Shaping a nanobody against the ATP synthase epsilon chain

How does a binder cover a surface where greasy side chains lie close to both positive and negative charges? Burying hydrocarbon generally pays, while stripping water from a charge is costly unless it finds a partner. A patch of strands and loops on the ATP synthase epsilon chain of Aliarcobacter butzleri poses this problem to a 120-residue nanobody.

Target sequence: MDTIKLSIVTPNGEIFNDDVKTVTLPGKEGEFGVLPGHSSLVSSLTVGVIVIEKVDSTEAVAINWGHVKVDEKSVDVLADGAIALTAGKDSEIAKNIEAAKELVNSVKDSNISVAAVEAKINSFA

Starting nanobody: EVQLVESGGGLVQPGGSLRLSCAASGFTFRIAIMAWFRQAPGKEREFVAESFGGIKFDYGASVVGRFTMSRDDSKNTVYLQMNSLRAEDTAVYYCAANTGRGPGDEYDYWGQGTLVTVSS

The two are predicted to dock like this:
């Protein structure tokens, strides 16, 4: 097994559902990576960027906060707000980058550097 | 304010069934982790079932195959269908929530509980 199923769900619906090689998640105690076969866990996510490595591409989703459940074959994310940074046409990508910055900047109770998160968001422009 | 209100407890004979409900308010239900726990007199609180949003459900070993958790996002309510009840299922059943906005990563809100008694 060389892929794991990633889903990302918000109150307004699912924004990602696909097989991926790895995913890097913004945990409250730091970023952590998930590969196929990872042991089970449930954890909280803080403001940051979910980085998604597919076979031939990298995708990213900015979130404000959420939860993750990891099993050997799946990673499921519940996020309060989420913006896909790399989906859609080039004209939509710029709009999504700005929406992601607004989402990240609305987070008041985080110890996470907003500048660092914005820099990461900008790296996908 | 966060509120969790359990209902549906009562007296039931062995082999019988009950359905518990937990009405929730004061948080974003669709992305909350919801759970059922139980506590029998003189025993530690025991995990019964968990709903990770609407995506996944997990069960404690002592109830798997007999209990089914479900949720209705339009009513902000979770349910616990309890079948093939046994005397050892007698306990106070609690609804719990991890809303992500409370202290810590654990269940940060709890209901008052509903009593289930399984007896002849």
């Amino acid at each position: 097994m060389d892929t794991i199923k990633l889903s990302i769900v918000t109150p307004n619906g699912e924004i990602f559902n696909d097989d991926v090689k790895t995913v890097t998640l913004p945990g409250k105690e730091g970023e952590f990576g998930v590969l196929p076969g990872h042991s089970s866990l449930v954890s909280s996510l803080t403001v940051g960027v979910i980085v998604i490595e597919k076979v031939d591409s990298t995708e990213a989703v900015a979130i404000n906060w959420g939860h993750v459940k990891v099993d050997e074959k799946s990673v499921d994310v519940l996020a309060d707000g989420a913006i896909a940074l790399t989906a859609g046409k080039d004209s939509e990508i710029a709009k999504n980058i700005e929406a992601a910055k607004e989402l990240v900047n609305s987070v008041k109770d985080s110890n996470i550097s907003v500048a660092a998160v914005e820099a990461k968001i900008n790296s996908f422009a | 304010e966060v509120q969790l209100v359990e209902s549906g407890g009562g007296l039931v004979q062995p082999g019988g069934s009950l359905r518990l409900s937990c009405a929730a308010s004061g948080f974003t239900f669709r992305i909350a982790i919801m759970a059922w726990f139980r506590q029998a007199p003189g025993k530690e609180r025991e995990f019964v079932a968990e709903s990770f949003g609407g995506i996944k459900f997990d069960y404690g070993a002592s109830v798997v195959g007999r209990f089914t958790m479900s949720r209705d996002d339009s009513k902000n309510t979770v349910y616990l269908q309890m079948n093939s009840l046994r005397a050892e299922d007698t306990a106070v059943y609690y609804c719990a929530a991890n809303t992500g906005r409370g202290p810590g990563d654990e269940y940060d809100y709890w209901g008052q509980g509903t009593l289930v008694t399984v007896s002849s």

Every structure here is predicted, and every effect on binding is computed from those models rather than measured. Residues are numbered sequentially along each chain, not by an antibody scheme, and CDR1 to CDR3 are the nanobody's binding loops. Each round alters the baseline, the best design so far, and only improvements are carried forward.

Problem: True or false: I31->R in CDR1 would cost the binder some of its binding.

Solution: True, the predicted loss is large. Binder I31 nestles among target T10, P11, W65, L78, A79 and D80, whereas the arginine variant cannot be placed reliably. A long, charged side chain probably fits this largely nonpolar pocket badly.

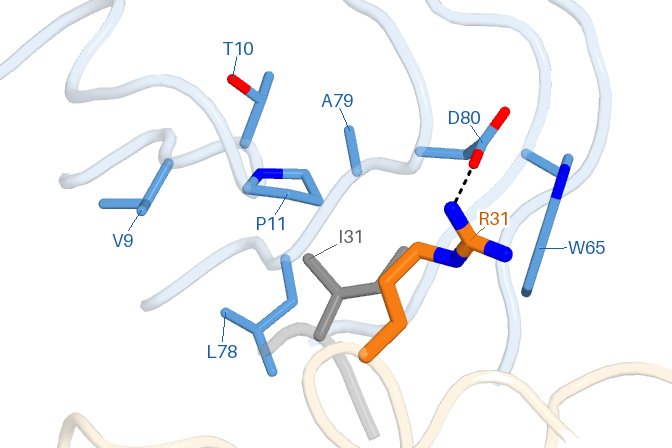
I31->R near target P11, W65 and L78, with the old side chain gray, the new one orange and target residues blue. In every panel, a dashed line is a polar contact in that particular model; the text follows the consensus of the predictions, so the two can differ.

Problem: Does the CDR2 variant I55->E bind less well than the baseline?

Solution: Yes, less well, as modelled. Isoleucine rests against target V9, D76 and L78, but glutamate finds no lasting partner, and contacts gained elsewhere do not compensate. Its charge is plausibly unwelcome beside two hydrophobic residues and another acid.

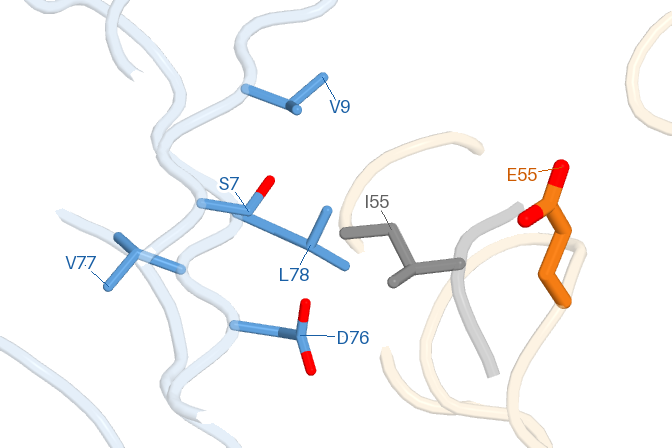
I55->E beside target V9, D76 and L78.

Problem: How would binding shift with I55->F and D58->S in CDR2?

Solution: It is predicted to weaken. Phenylalanine keeps target V9 and D76 but misses L78, while serine replaces the salt bridge to target K69 with a hydrogen bond. Losing the charge pair may matter, although neither substitution is tested alone.

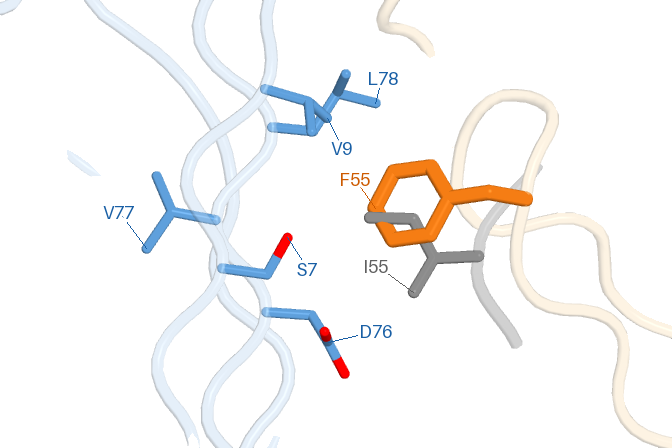
I55->F beside target V9, D76 and L78.

Problem: Is the CDR3 variant R101->I a poorer binder than the baseline?

Solution: Yes, poorer by prediction. Arginine lies against target W65, while isoleucine makes no stable contact, and CDR1 loses contacts with target T10 and P11. Arginine's reach and flat, cationic tip probably suit the tryptophan ring better.

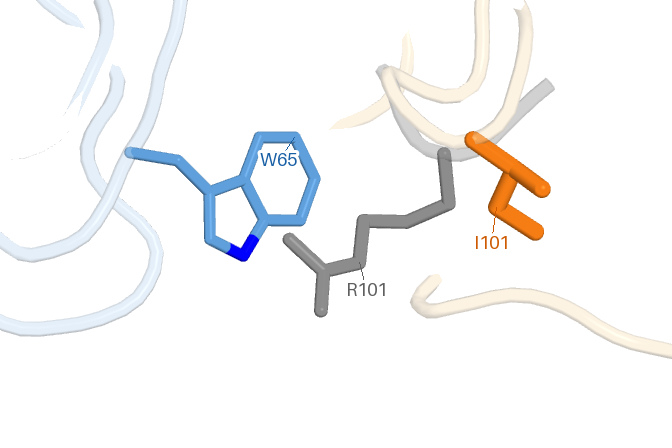
R101->I beside target W65.

Problem: How do F52->L in CDR2 and G104->L in CDR3 alter recognition of the target?

Solution: Predicted recognition worsens sharply, leaving no dependable complex. Binder F52 spans target H67, V68, K69, D76 and L78, while G104 only grazes target K28. Losing the broad ring is a likely cause, but added bulk in CDR3 could contribute.

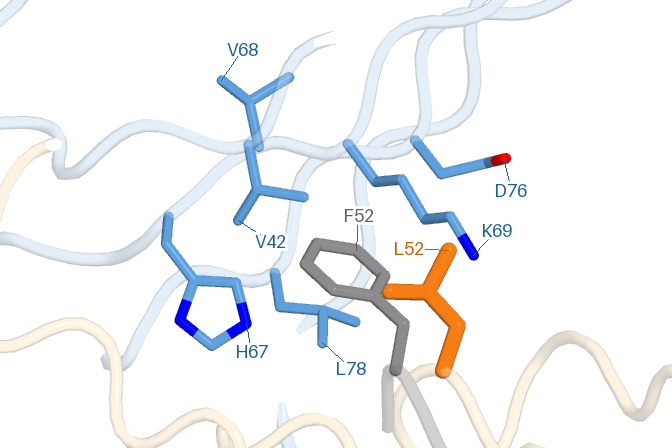
F52->L among target H67, K69 and L78.

Problem: True or false: D58->N in CDR2 with T99->A in CDR3 would cost some binding.

Solution: True, much of it is expected to go, and the binder's placement becomes uncertain. Asparagine lacks the charge that pairs binder D58 with target K69, and alanine trims a threonine that merely brushes target W65 and H67. Either could be responsible.

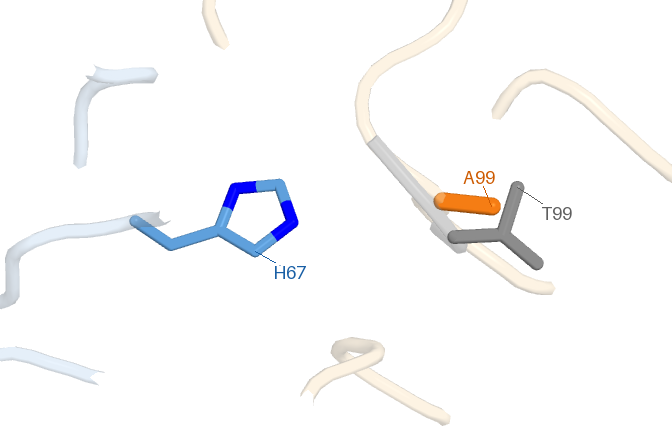
T99->A near target H67.

Problem: Does the I31->N variant bind less well than the baseline?

Solution: Yes, far less well in the prediction, which yields no trustworthy arrangement. Asparagine is close to isoleucine in size, so its polarity is the likelier problem between target P11, W65 and L78.

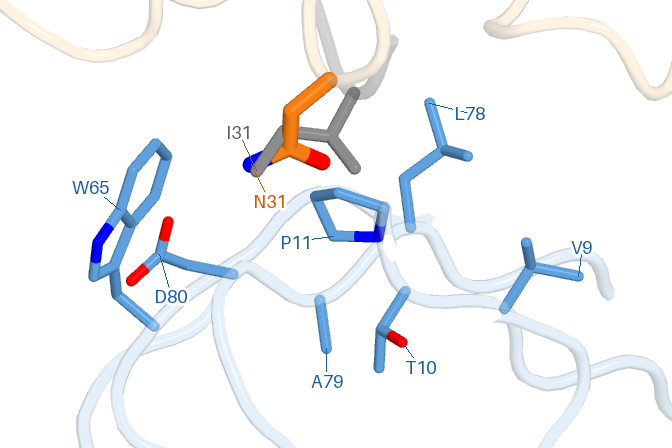
I31->N among target P11, W65 and L78.

Problem: How would binding shift if the binder took on F52->K and, in CDR3, D105->T?

Solution: It would weaken greatly, by prediction, with no clear docking position. Lysine replaces an aromatic ring with a positive charge near target K69. Threonine removes an aspartate that forms a salt bridge with target K28 and a hydrogen bond with S44. Both changes may hurt.

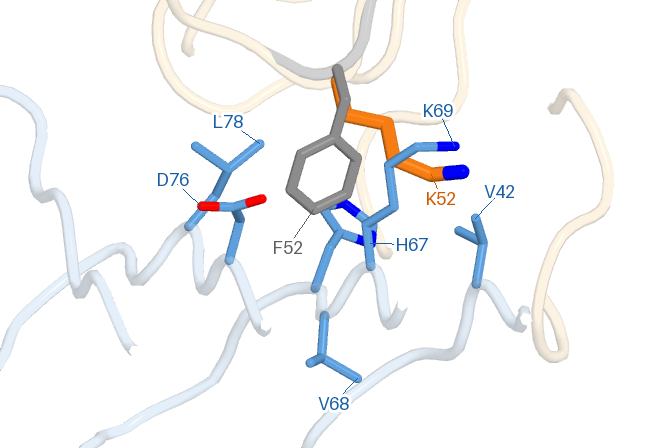
F52->K near target H67, K69 and L78, with the variant superimposed on the earlier design's pose.

Problem: Is the variant with G53->D in CDR2 and N98->H in CDR3 a poorer binder?

Solution: Yes, it is computed to be far poorer and has no reliable fit. Binder G53 only skims target L78, as binder N98 does target H67. Such faint contacts do not explain the result, though crowding or altered loop shape might.

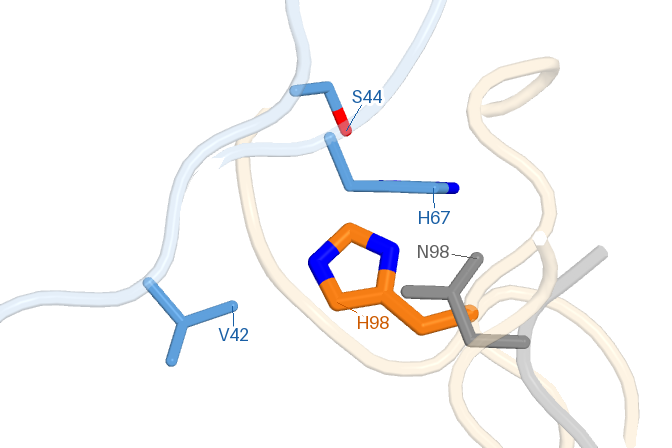
N98->H near target V42, S44 and H67.

Problem: How do I31->H and D58->Y alter recognition?

Solution: Modelled recognition deteriorates severely, and no convincing complex emerges. The pair removes both the aliphatic side chain beside target W65 and a salt bridge to target K69. This agrees with earlier rounds at both positions without separating their effects.

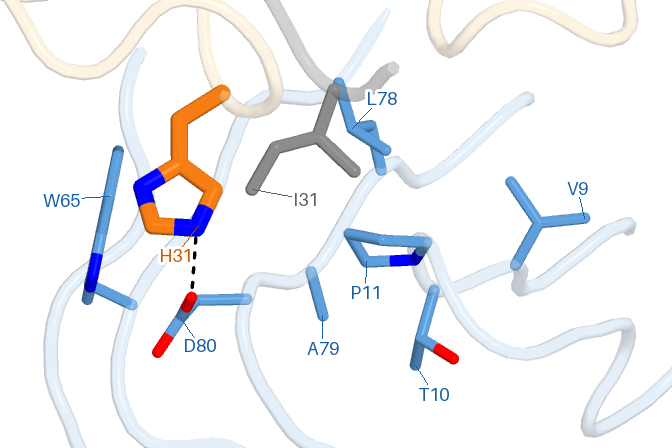
I31->H among target P11, W65 and L78.

Problem: True or false: R30->L in CDR1 with K56->R in CDR2 would cost some binding.

Solution: False; predicted binding improves, and both substitutions enter the baseline. Leucine still leans on target P11 but gives up a hydrogen bond to its backbone. Binder R56 keeps the salt bridge to target D71 and stays against K69, despite their like charges, while losing lysine's links to target D76 and S74. Leucine may suit the nonpolar proline ring, but the contacts do not readily explain the gain.

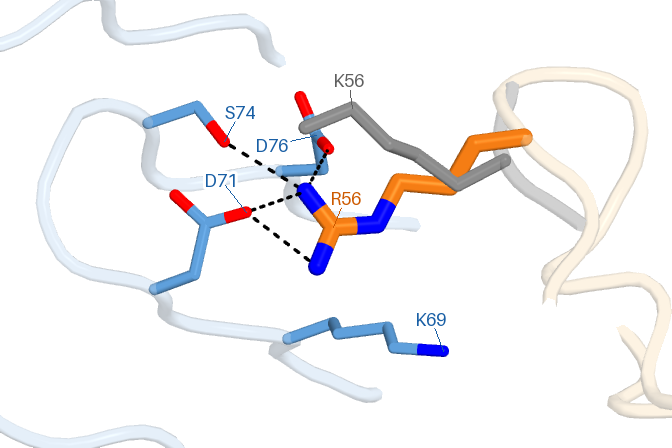
K56->R beside target K69, D71, S74 and D76.

Problem: Does the CDR3 variant with G100->K and G104->R bind less well than this baseline?

Solution: Yes, much less well, as computed. Lysine settles against target H67, which glycine scarcely reaches, and arginine stays at the fringe of target K28 and S44. These contacts leave the drop unexplained; extra positive charge near target K28 or a strained loop could be involved.

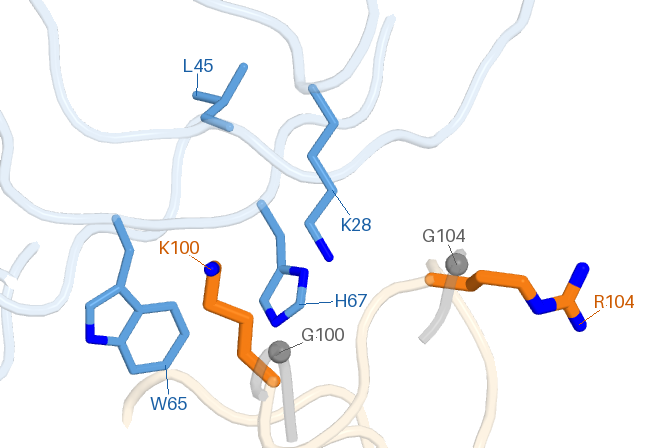
G100->K and G104->R near target K28, W65 and H67.

Problem: How would binding shift with G104->P?

Solution: It is expected to strengthen, and proline joins the baseline. Where glycine hardly meets the target, the ring lies against target V42, S43 and H67, and it may also steady CDR3. Elsewhere, binder I55 gains target S7, binder I31 loses target L78, and binder D105 lets go of target S43 and S44.

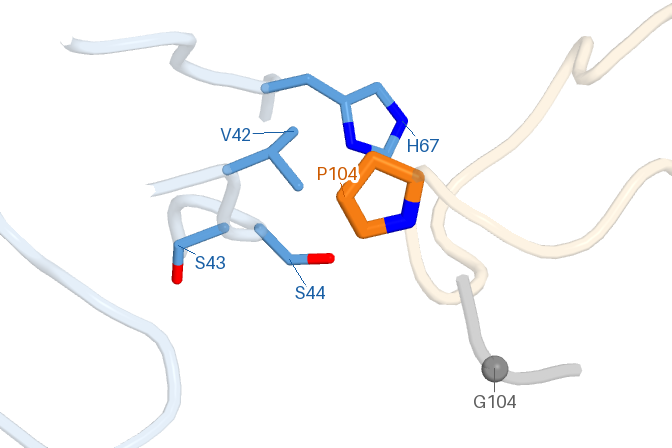
G104->P near target V42, S43 and H67, with the old binder superimposed on the new pose.

Problem: Is the variant with E50->N in CDR2 and P104->D a poorer binder?

Solution: Yes, far poorer in the model. Binder E50 forms a salt bridge with target K69, whereas asparagine holds on to nothing. Aspartate trades proline's contacts for packing and a hydrogen bond with target S44, apparently too little to offset the combined losses.

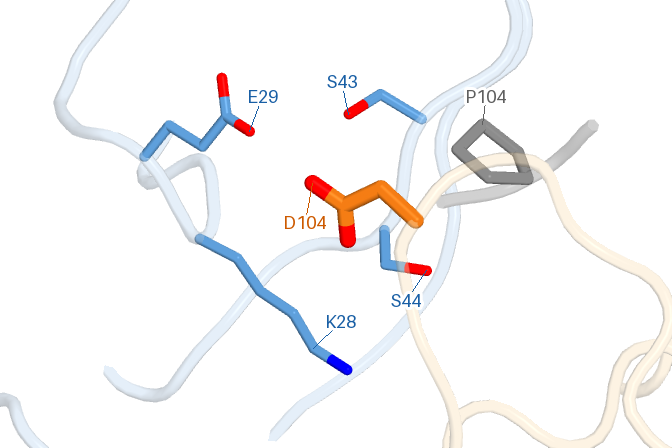
P104->D near target K28, S43 and S44, with the old binder superimposed on the new pose.

Problem: How do E50->P and N98->P alter recognition?

Solution: Predicted recognition becomes much worse, with no secure placement. Binder E50's pairing with target K69 is again removed, while binder N98 has only a glancing contact with target H67 to lose. Proline also restricts the backbone and could distort either segment.

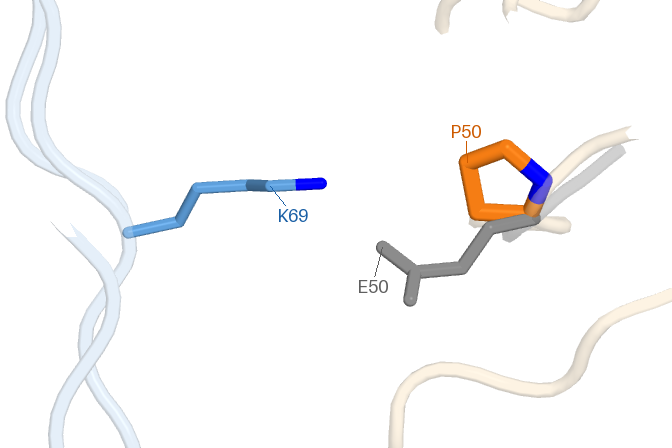
E50->P near target K69, with the variant superimposed on the earlier design's pose.

Problem: True or false: I31->V with G53->S would cost some binding.

Solution: True, the computed loss is large and the bound geometry is uncertain. Valine shortens the side chain touching target T10, P11, W65, A79 and D80, while serine adds bulk near target L78. The fit may be exacting at either position.

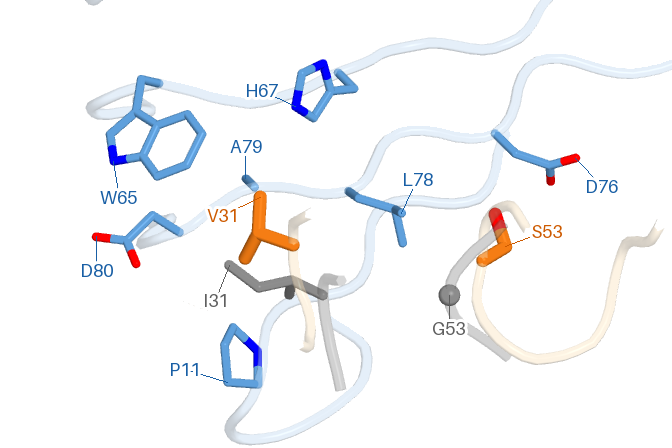
I31->V and G53->S near target P11, W65 and L78.

Problem: Does the G100->M variant bind less well than the baseline?

Solution: No, it is predicted to bind about as well, so glycine stays. Glycine's backbone hydrogen bond to target H67 gives way to methionine packing along target W65, G66 and H67. Binder R101 loses target W65 and binder I31 loses target D80, so gains and losses may cancel.

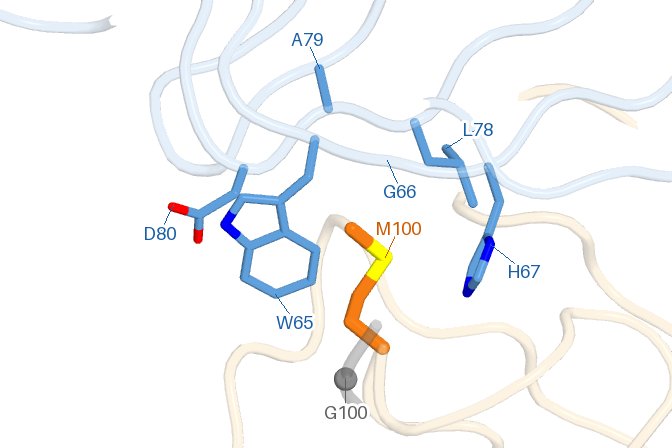
G100->M beside target W65, G66 and H67.

Problem: How would binding shift with I55->L and D105->E?

Solution: It is predicted to strengthen, and both substitutions are kept. Leucine retains target S7, V9 and D76 but not L78, suggesting that this last contact is dispensable. The longer glutamate reaches target V42, where aspartate by now has no consistent partner. Neither substitution can be credited alone.

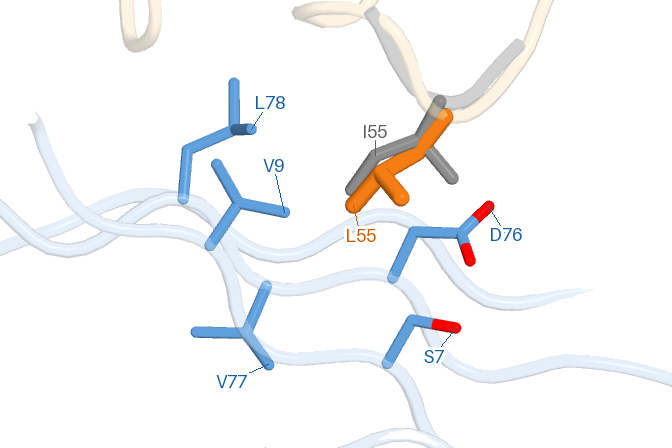
I55->L beside target S7, V9 and D76.

The best design carries R30->L, I55->L, K56->R, G104->P and D105->E. Its predicted binding is far better than that of the starting nanobody, and its interface is modelled with confidence.

Final nanobody: EVQLVESGGGLVQPGGSLRLSCAASGFTFLIAIMAWFRQAPGKEREFVAESFGGLRFDYGASVVGRFTMSRDDSKNTVYLQMNSLRAEDTAVYYCAANTGRGPPEEYDYWGQGTLVTVSS

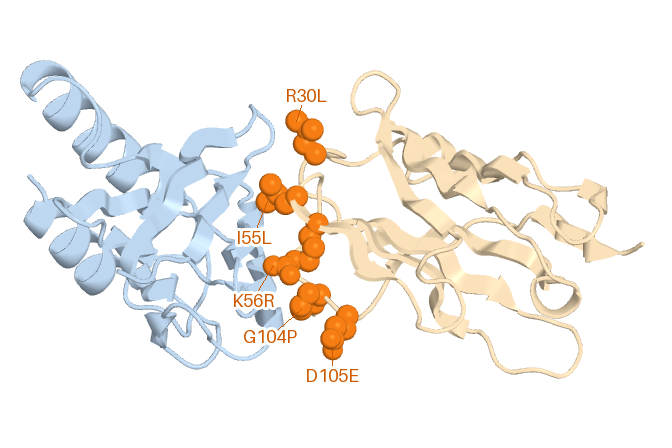
The final complex, with the target pale blue, the binder pale orange and side chains that differ from the start as orange spheres.

What does this target want from a binder? The predictions favor two hydrophobic anchors: isoleucine at binder position 31, against target P11 and W65, and phenylalanine at 52, across target H67, K69 and L78. Every variant altering either fares far worse, although only position 31 is tested alone. Leucines at binder positions 30 and 55 fit alongside, on target P11 and V9 respectively.

Around these anchors, the models favor matched charges. Binder E50 and D58 pair with target K69, and in the final complex binder R56 pairs with target D71 and D76, while binder R101 rests on target W65 and pairs with D109. Proline at binder position 104 covers target V42, S43 and H67, with binder E105 also reaching V42.

The predictions argue against polar or charged side chains at binder position 31, an acid at 55, and isoleucine at 101. With less certainty, because the evidence comes from paired substitutions, they also favor keeping the binder's acids at 50 and 58, its glycine at 53 and its asparagine at 98.